# Nanobody variants against an ABM domain-containing protein

The target is an ABM domain-containing protein from leotiomyceta.

Target sequence: MASLHITWHFAPEHVPTFYEALRPLHEKLVQEKECLYFNVYDIMQQPGVVRLVEIWDCDMKWMAEVQSKKDYYAPFFEATKKISLQPQNIEFMKGVGEFRFMRL

Starting nanobody, numbered sequentially: QVQLQESGGGLVQAGGSLRLSCAASGSTDTILANGWYRQAPGKEREQVAGIALFGIIDYADSVKGRFTISRDNDTVYLQMNSLKPEDTAVYYCAAGHKNTVTDESAYKYWGQGTQVTVSS

Modelled complex:
């Protein structure tokens, strides 16, 4: 599985603008069958800090060569760049399968 | 254990074009970012361009609008148009495991370099 966090830093008043930019990306991503989890978080202790969490049913090669090349990413990252206080941080993470659990 | 091999360098007249290629082999499925650097004699190595996942791309100001970086599978390209004598250098490709384009220290693997010479 390919898992990632993306963290942005915005002025708190720009967070609604981020959500409007996210909406078209969200609509596309939930239709991708490999997308197992997608959620966005407002960091309660850090107003203006937003984190996206994704889990994909794919390996990193497929993420790199297929999913990340979808044309709907560029408009989103261009829009978030306009309001970001610093470059977003993207972290790919390897799940520790022994501890994986989700109640559905 | 990634190996990088540049190709496509050579001699070209000012105003001309070249396309550099960087073929990656080995454990390439963990490469998240690629870059092109150049070094002219007597100068420090400098970043020319970088590319990472999700269409994240950066260029040095001196090459914006003239150079284009792209990646297709395990091969990274640098299309160089409107070449100037100042572009003369050895060009190196680089690869790293972090999704960042501007941090030279994140690039773990480097090619041997290809000479580009632009005559006036």
């Amino acid at each position: 599985m390919a898992s990632l966090h993306i963290t942005w830093h915005f002025a708190p008043e720009h967070v609604p603008t981020f959500y409007e930019a996210l909406r078209p990306l969200h609509e596309k991503l939930v239709q991708e069958k490999e997308c197992l989890y997608f959620n966005v978080y407002d960091i309660m202790q850090q107003p203006g800090v937003v984190r996206l969490v994704e889990i994909w049913d794919c390996d990193m090669k497929w993420m790199a060569e297929v999913q990340s090349k979808k044309d709907y990413y560029a408009p989103f990252f261009e829009a978030t760049k306009k309001i970001s206080l610093q470059p977003q941080n993207i972290e790919f993470m390897k799940g520790v399968g022994e501890f994986r659990f989700m109640r559905l | 254990q990634v190996q990088l091999q540049e190709s496509g360098g050579g001699l070209v007249q000012a105003g001309g074009s070249l396309r550099l290629s960087c073929a990656a082999s080995g454990s390439t499925d963990t490469i998240l970012a690629n870059g092109w650097y150049r070094q002219a004699p007597g100068k420090e190595r400098e970043q020319v361009a970088g590319i990472a996942l999700f269409g994240i791309i950066d260029y040095a100001d001196s090459v914006k609008g003239r150079f284009t970086i792209s990646r297709d599978n395990d091969t990274v390209y640098l299309q160089m148009n409107s070449l100037k004598p100042e572009d003369t250098a050895v060009y190196y490709c680089a690869a790293g495991h972090k999704n960042t384009v501007t941090d030279e220290s994140a690039y773990k693997y480097w090619g041997q370099g290809t000479q580009v010479t632009v005559s006036s």

All structures and binding outcomes here are predictions, with no experimental measurement behind them.

## p.Asp29Ser/p.Asn99Lys

This variant ranks far lower than the starting sequence. In the parent, CDR1 Asp29 grazes target Met60 and CDR3 Asn99 grazes target Ile90. The variant cannot be placed reliably on the target, and those faint contacts do not reveal which mutation is responsible.

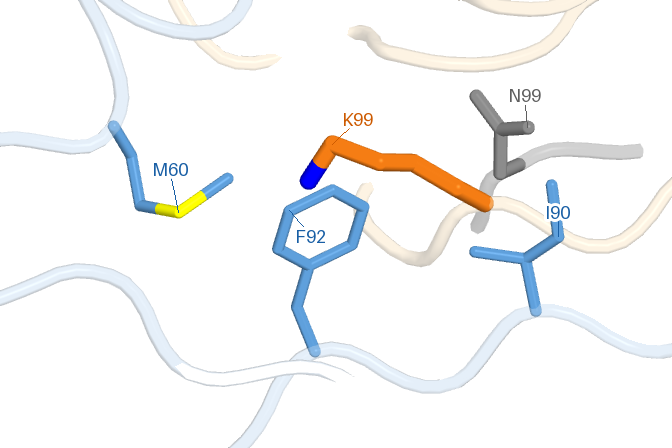
Binder p.Asn99Lys near target Met60, Ile90 and Phe92, with the old side chain gray, the new one orange and target residues blue. Here and below, any dashes link polar atoms that lie close in one sampled model; the text goes by what most predictions agree on, which may be fewer bonds.

## p.Phe54Met

The modelled interaction gets much weaker. CDR2 Phe54 normally nestles among target Leu4, Met63, Ser68, Tyr73, Phe77, Ile90 and Phe92, a largely hydrophobic pocket. Methionine yields no dependable complex, suggesting that a flexible nonpolar chain cannot replace a flat aromatic ring here.

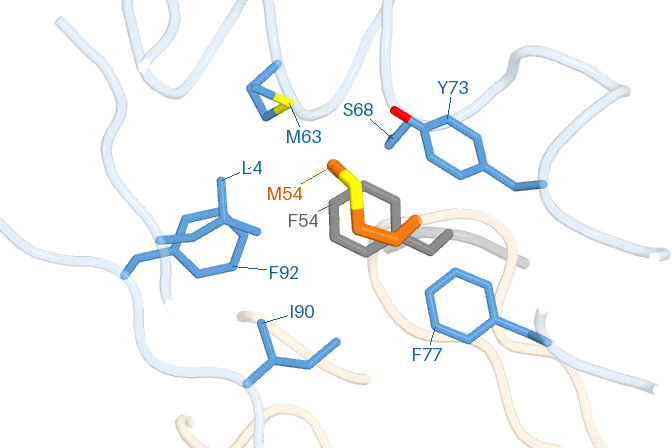
Binder p.Phe54Met amid target Leu4, Met63, Tyr73, Phe77 and Phe92.

## p.Phe54Ser

Serine also scores far below the parent sequence, with no trustworthy binding mode. A small polar side chain would presumably leave the Phe54 pocket mostly empty.

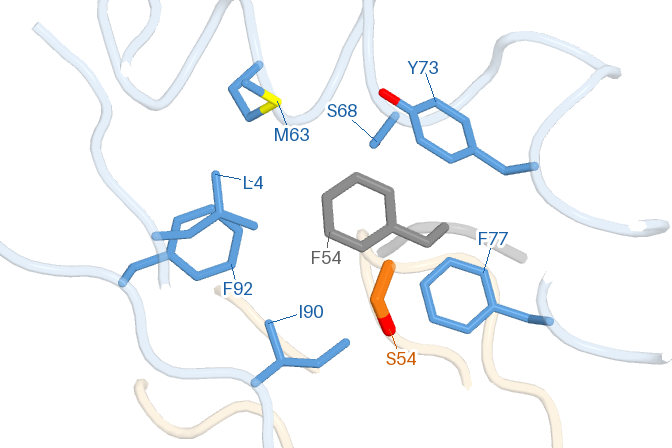
Binder p.Phe54Ser, laid onto the parent's pose, near target Leu4, Tyr73, Phe77 and Phe92.

## p.Leu32Phe/p.Asn99Lys

This pair is predicted to weaken binding greatly. In the parent, CDR1 Leu32 rests against target Phe92, while the variant's placement is uncertain. Lys99 recurs from the first variant, making a charge beside target Ile90 a suspect, though neither variant isolates it.

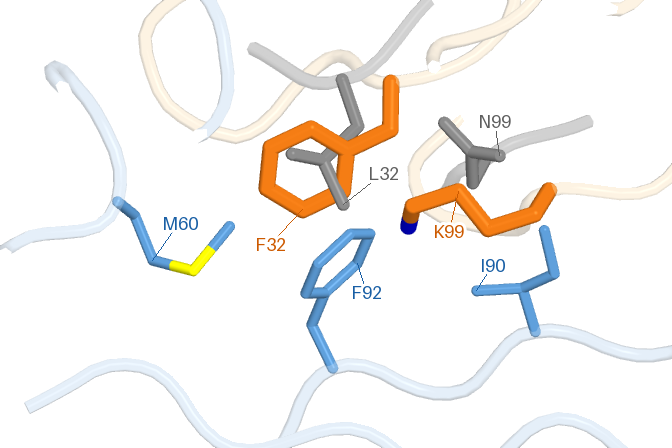
Binder p.Leu32Phe/p.Asn99Lys beside target Met60, Ile90 and Phe92.

## p.Leu32Phe/p.Gly55Glu

The variant ranks higher and becomes the parent sequence. Phe32 keeps leucine's contact with target Phe92 and also reaches Met60. In CDR2, Gly55 only brushed target Ser68, whereas Glu55 lies against Lys69 and Ala74. Binder Asn73 loses its backbone hydrogen bond to target Glu65.

Both mutations add contact, so the credit cannot be divided. Phe32 is evidently tolerated in this setting, which adds to the suspicion around Lys99.

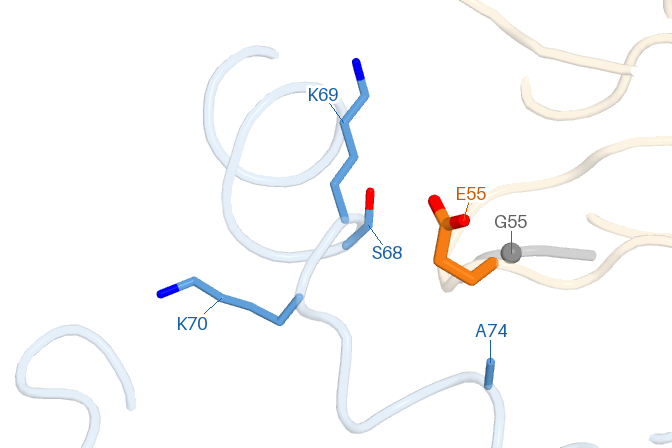
Binder p.Gly55Glu beside target Ser68, Lys69, Lys70 and Ala74.

## p.Phe32Trp/p.Thr102Asp

The ranking is essentially unchanged, and the parent stays. Trp32 meets the same target residues as phenylalanine, Met60 and Phe92, while CDR3 Asp102 sits against target Pro87, which threonine only skimmed. There seems to be room for a larger ring at 32, but the pair offers no net gain.

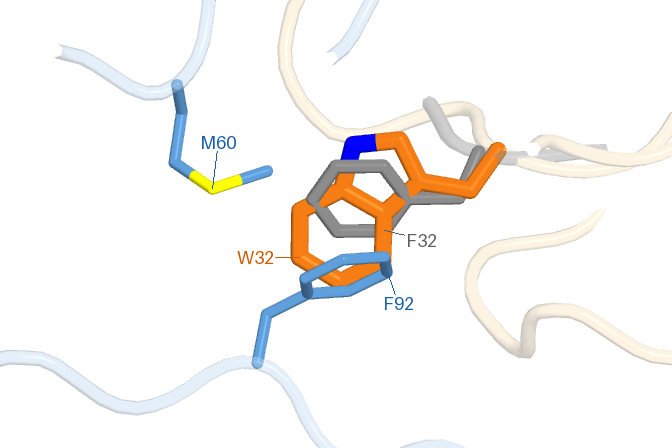
Binder p.Phe32Trp against target Met60 and Phe92.

## p.Phe54Ala

Alanine ranks far lower, and the complex is no longer modelled convincingly. The parent's Phe54 both fills its pocket and makes a main-chain hydrogen bond with target Ser68. Alanine could still offer that backbone, so the missing ring is the likely cause, as with methionine and serine.

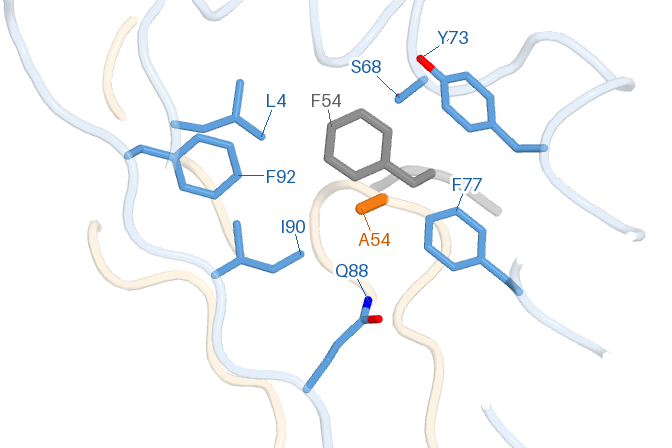
Binder p.Phe54Ala near target Leu4, Ser68, Tyr73, Phe77 and Phe92.

## p.Ile56Leu

This variant scores level with the parent sequence and is not kept. Either side chain at this CDR2 position leans on target Phe77, as suits nonpolar residues of equal size. Elsewhere, binder Asn73 regains its backbone hydrogen bond to target Glu65, while binder Asp72 comes close to that same negative charge.

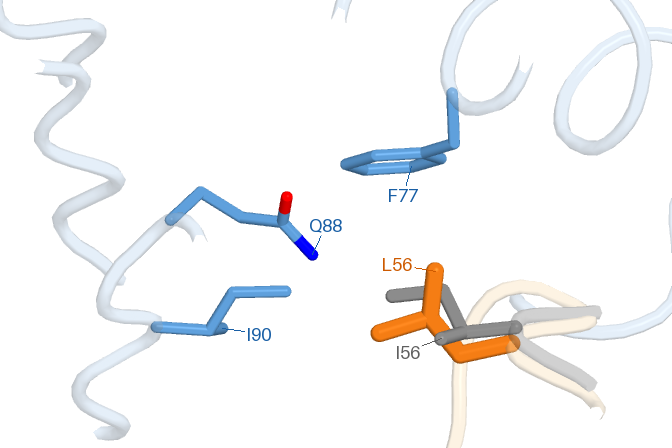
Binder p.Ile56Leu near target Phe77, Gln88 and Ile90.

## p.Glu55Arg

The modelled interaction gets stronger, and Arg55 is carried forward. Arginine retains glutamate's contacts with target Lys69 and Ala74, and adds packing against Tyr73, a main-chain hydrogen bond with Ser68 and a salt bridge with Asp71. The charge reversal probably helps by giving that target aspartate a positive partner.

In the framework, binder Asn73 gains hydrogen bonds to target Lys61 and Glu65, although binder Asp72 approaches the like-charged Glu65.

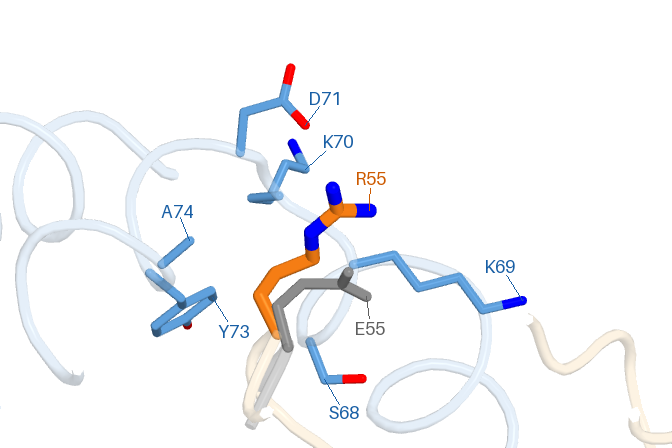
Binder p.Glu55Arg among target Ser68, Lys69, Asp71, Tyr73 and Ala74.

## p.Ile57Pro

Proline ranks lower than the parent sequence. CDR2 Ile57 has only marginal contact with target Glu78, and Pro57 has no persistent partner, but the surrounding interface shifts. Binder Phe54 loses target Ile90 and its hydrogen bond with Ser68, and binder Phe32 loses Met60. Arg55 picks up packing and hydrogen bonds with target Gln88, apparently too little to compensate. Proline's constrained backbone may distort the loop.

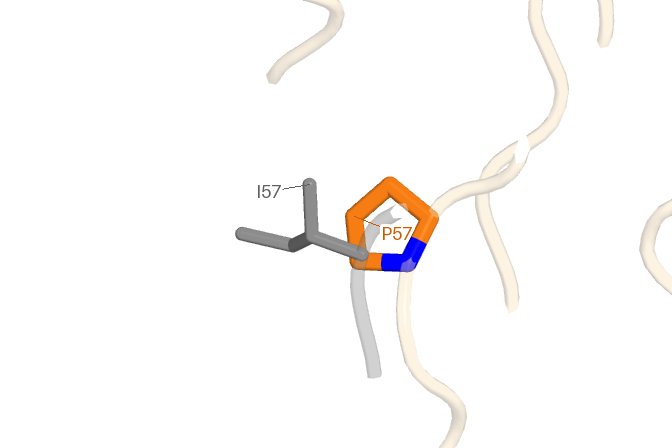
Binder p.Ile57Pro, with no target residue close enough to be drawn.

## p.Phe32Ile/p.Asn99Lys

These mutations score far below the parent. Ile32 holds on to target Phe92 but gives up Met60. Asn99 now lies against target Ile90 and Phe92 in the parent, whereas Lys99 merely skims Ile90.

Binder Asn73 also loses its hydrogen bonds to target Lys61 and Glu65. Binder Leu53 gains contact with target Ser68, and Asp72 moves away from Glu65. Thinner coverage of the hydrophobic surface plausibly explains the drop, and either mutation could contribute.

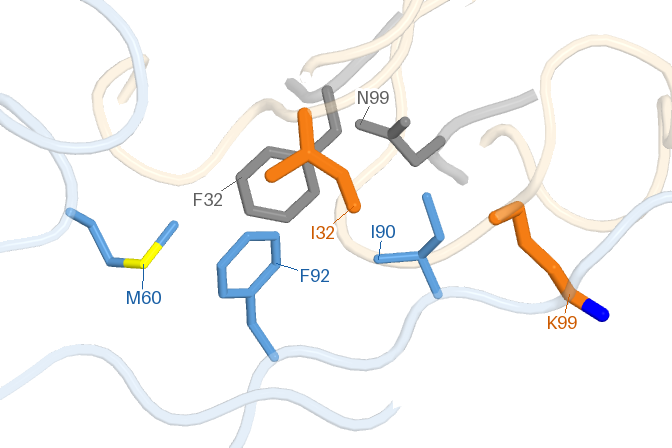
Binder p.Phe32Ile/p.Asn99Lys near target Met60, Ile90 and Phe92.

## p.Ile56Val

Valine is predicted to weaken binding. It still touches target Phe77, so the list of partners does not explain the loss. Since leucine was tolerated and valine is one carbon smaller, side-chain volume may matter here.

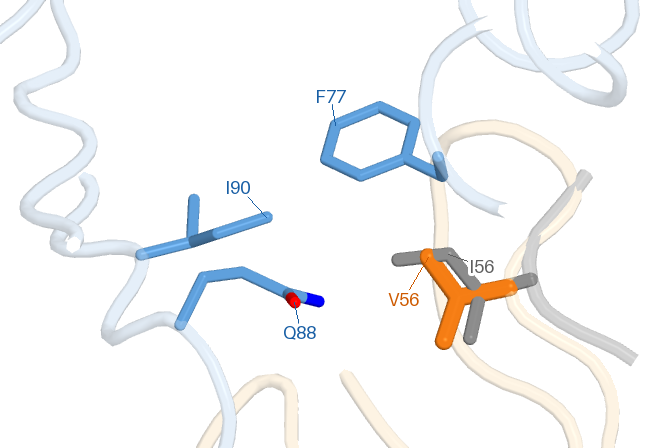
Binder p.Ile56Val near target Phe77, Gln88 and Ile90.

## p.Leu53Asn/p.Ile56Val

This combination ranks far lower and has no well-defined position on the target. In the parent, CDR2 Leu53 covers target Ala64 and Phe92, and Ile56 meets Phe77. Valine alone cost less, so placing a polar asparagine against that nonpolar patch probably adds to the damage.

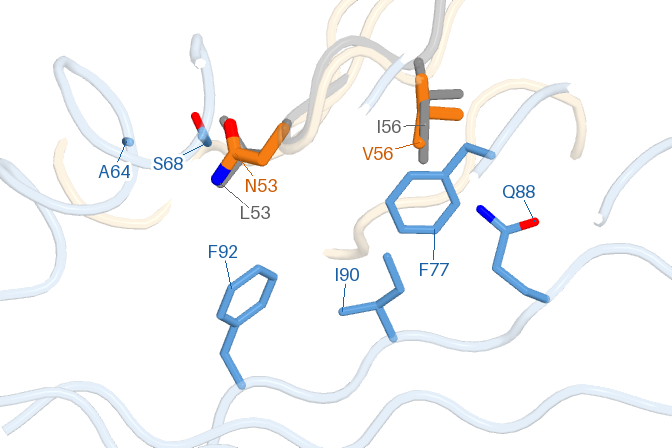
Binder p.Leu53Asn/p.Ile56Val near target Ala64, Ser68, Phe77 and Phe92.

## p.Thr100Asp

Aspartate scores above the parent sequence and is kept. CDR3 Thr100 has no lasting contact with the target, and Asp100 only brushes target Pro87. That hardly accounts for the gain; an effect on loop shape or overall charge is possible but unproven.

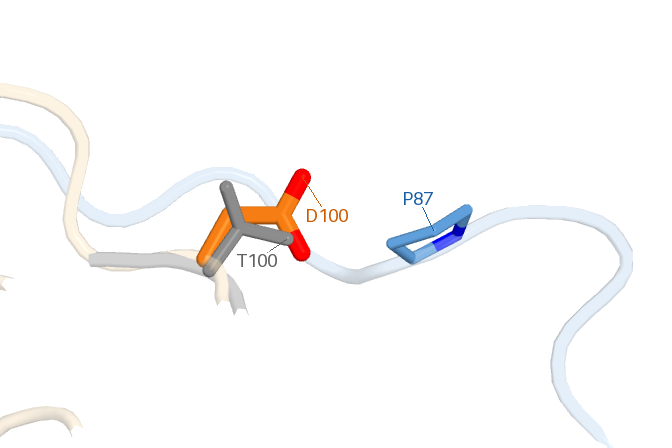
Binder p.Thr100Asp near target Pro87.

## p.Leu53Lys

The modelled interaction gets much weaker, with no reliable arrangement of the two proteins. Lysine brings a charge to where Leu53 meets target Ala64 and Phe92. As with asparagine, polarity appears poorly suited to this patch.

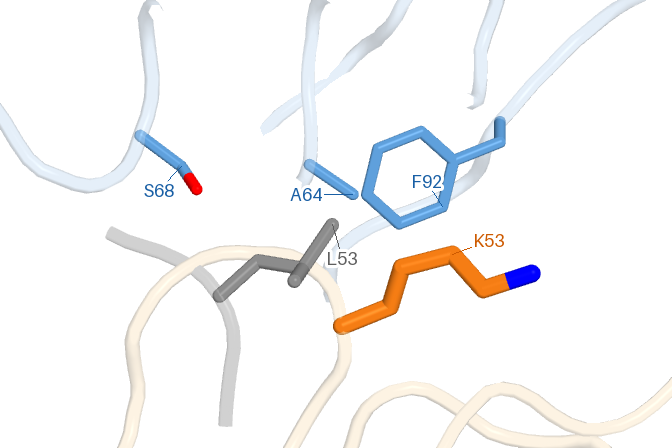
Binder p.Leu53Lys near target Ala64, Ser68 and Phe92.

## p.Asp58Ser/p.Tyr107Phe

The variant ranks about even with the parent, which is retained. CDR2 Ser58 loses the salt bridge that aspartate makes with target Lys81, and neither tyrosine nor phenylalanine at CDR3 position 107 consistently touches the target. The bridge seems dispensable, unless the second mutation offsets its loss.

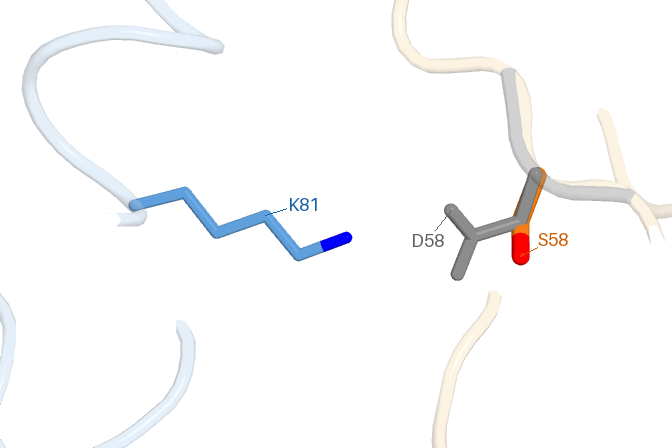
Binder p.Asp58Ser near target Lys81.

## The resulting nanobody

The best design carries p.Leu32Phe/p.Gly55Arg/p.Thr100Asp. It ranks far higher than the starting sequence, and its interface is predicted with confidence.

Final sequence: QVQLQESGGGLVQAGGSLRLSCAASGSTDTIFANGWYRQAPGKEREQVAGIALFRIIDYADSVKGRFTISRDNDTVYLQMNSLKPEDTAVYYCAAGHKNDVTDESAYKYWGQGTQVTVSS

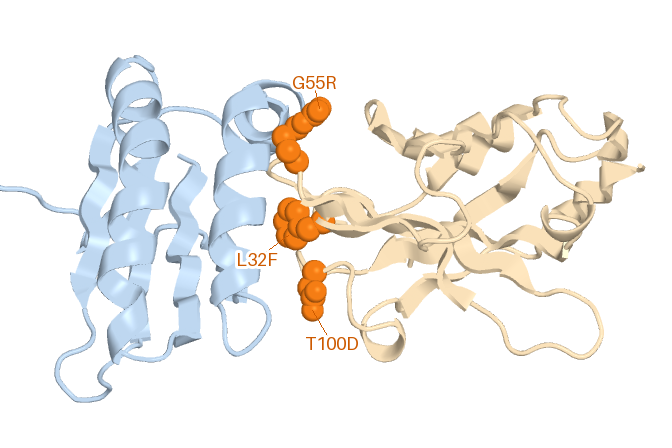
The whole final complex, with the target pale blue, the binder pale orange and the side chains that differ from the start as orange spheres.

## What this target wants from a binder

The predictions favor a hydrophobic core built around CDR2. Binder Phe54 is the anchor, filling the pocket lined by target Leu4, Met63, Tyr73, Phe77, Ile90 and Phe92. Beside it, they favor leucine at 53 against target Ala64 and Phe92, and isoleucine or leucine at 56 against Phe77. An aromatic residue at 32 spans target Met60 and Phe92, although its benefit was never isolated.

At the polar edge, the models prefer arginine at binder 55, paired with target Asp71. In CDR3 they support keeping Asn99 against target Ile90 and Phe92, and prefer Asp100 for reasons that remain unclear. Binder framework residues Arg71 and Asn73 add backbone hydrogen bonds to target Lys69 and Glu65, respectively.

The predictions argue against losing the ring at 54, putting polar or charged residues at 53, shortening 56 to valine or introducing proline at 57. Lysine at 99 is also best avoided, since every variant carrying it ranks far lower, though always alongside another mutation.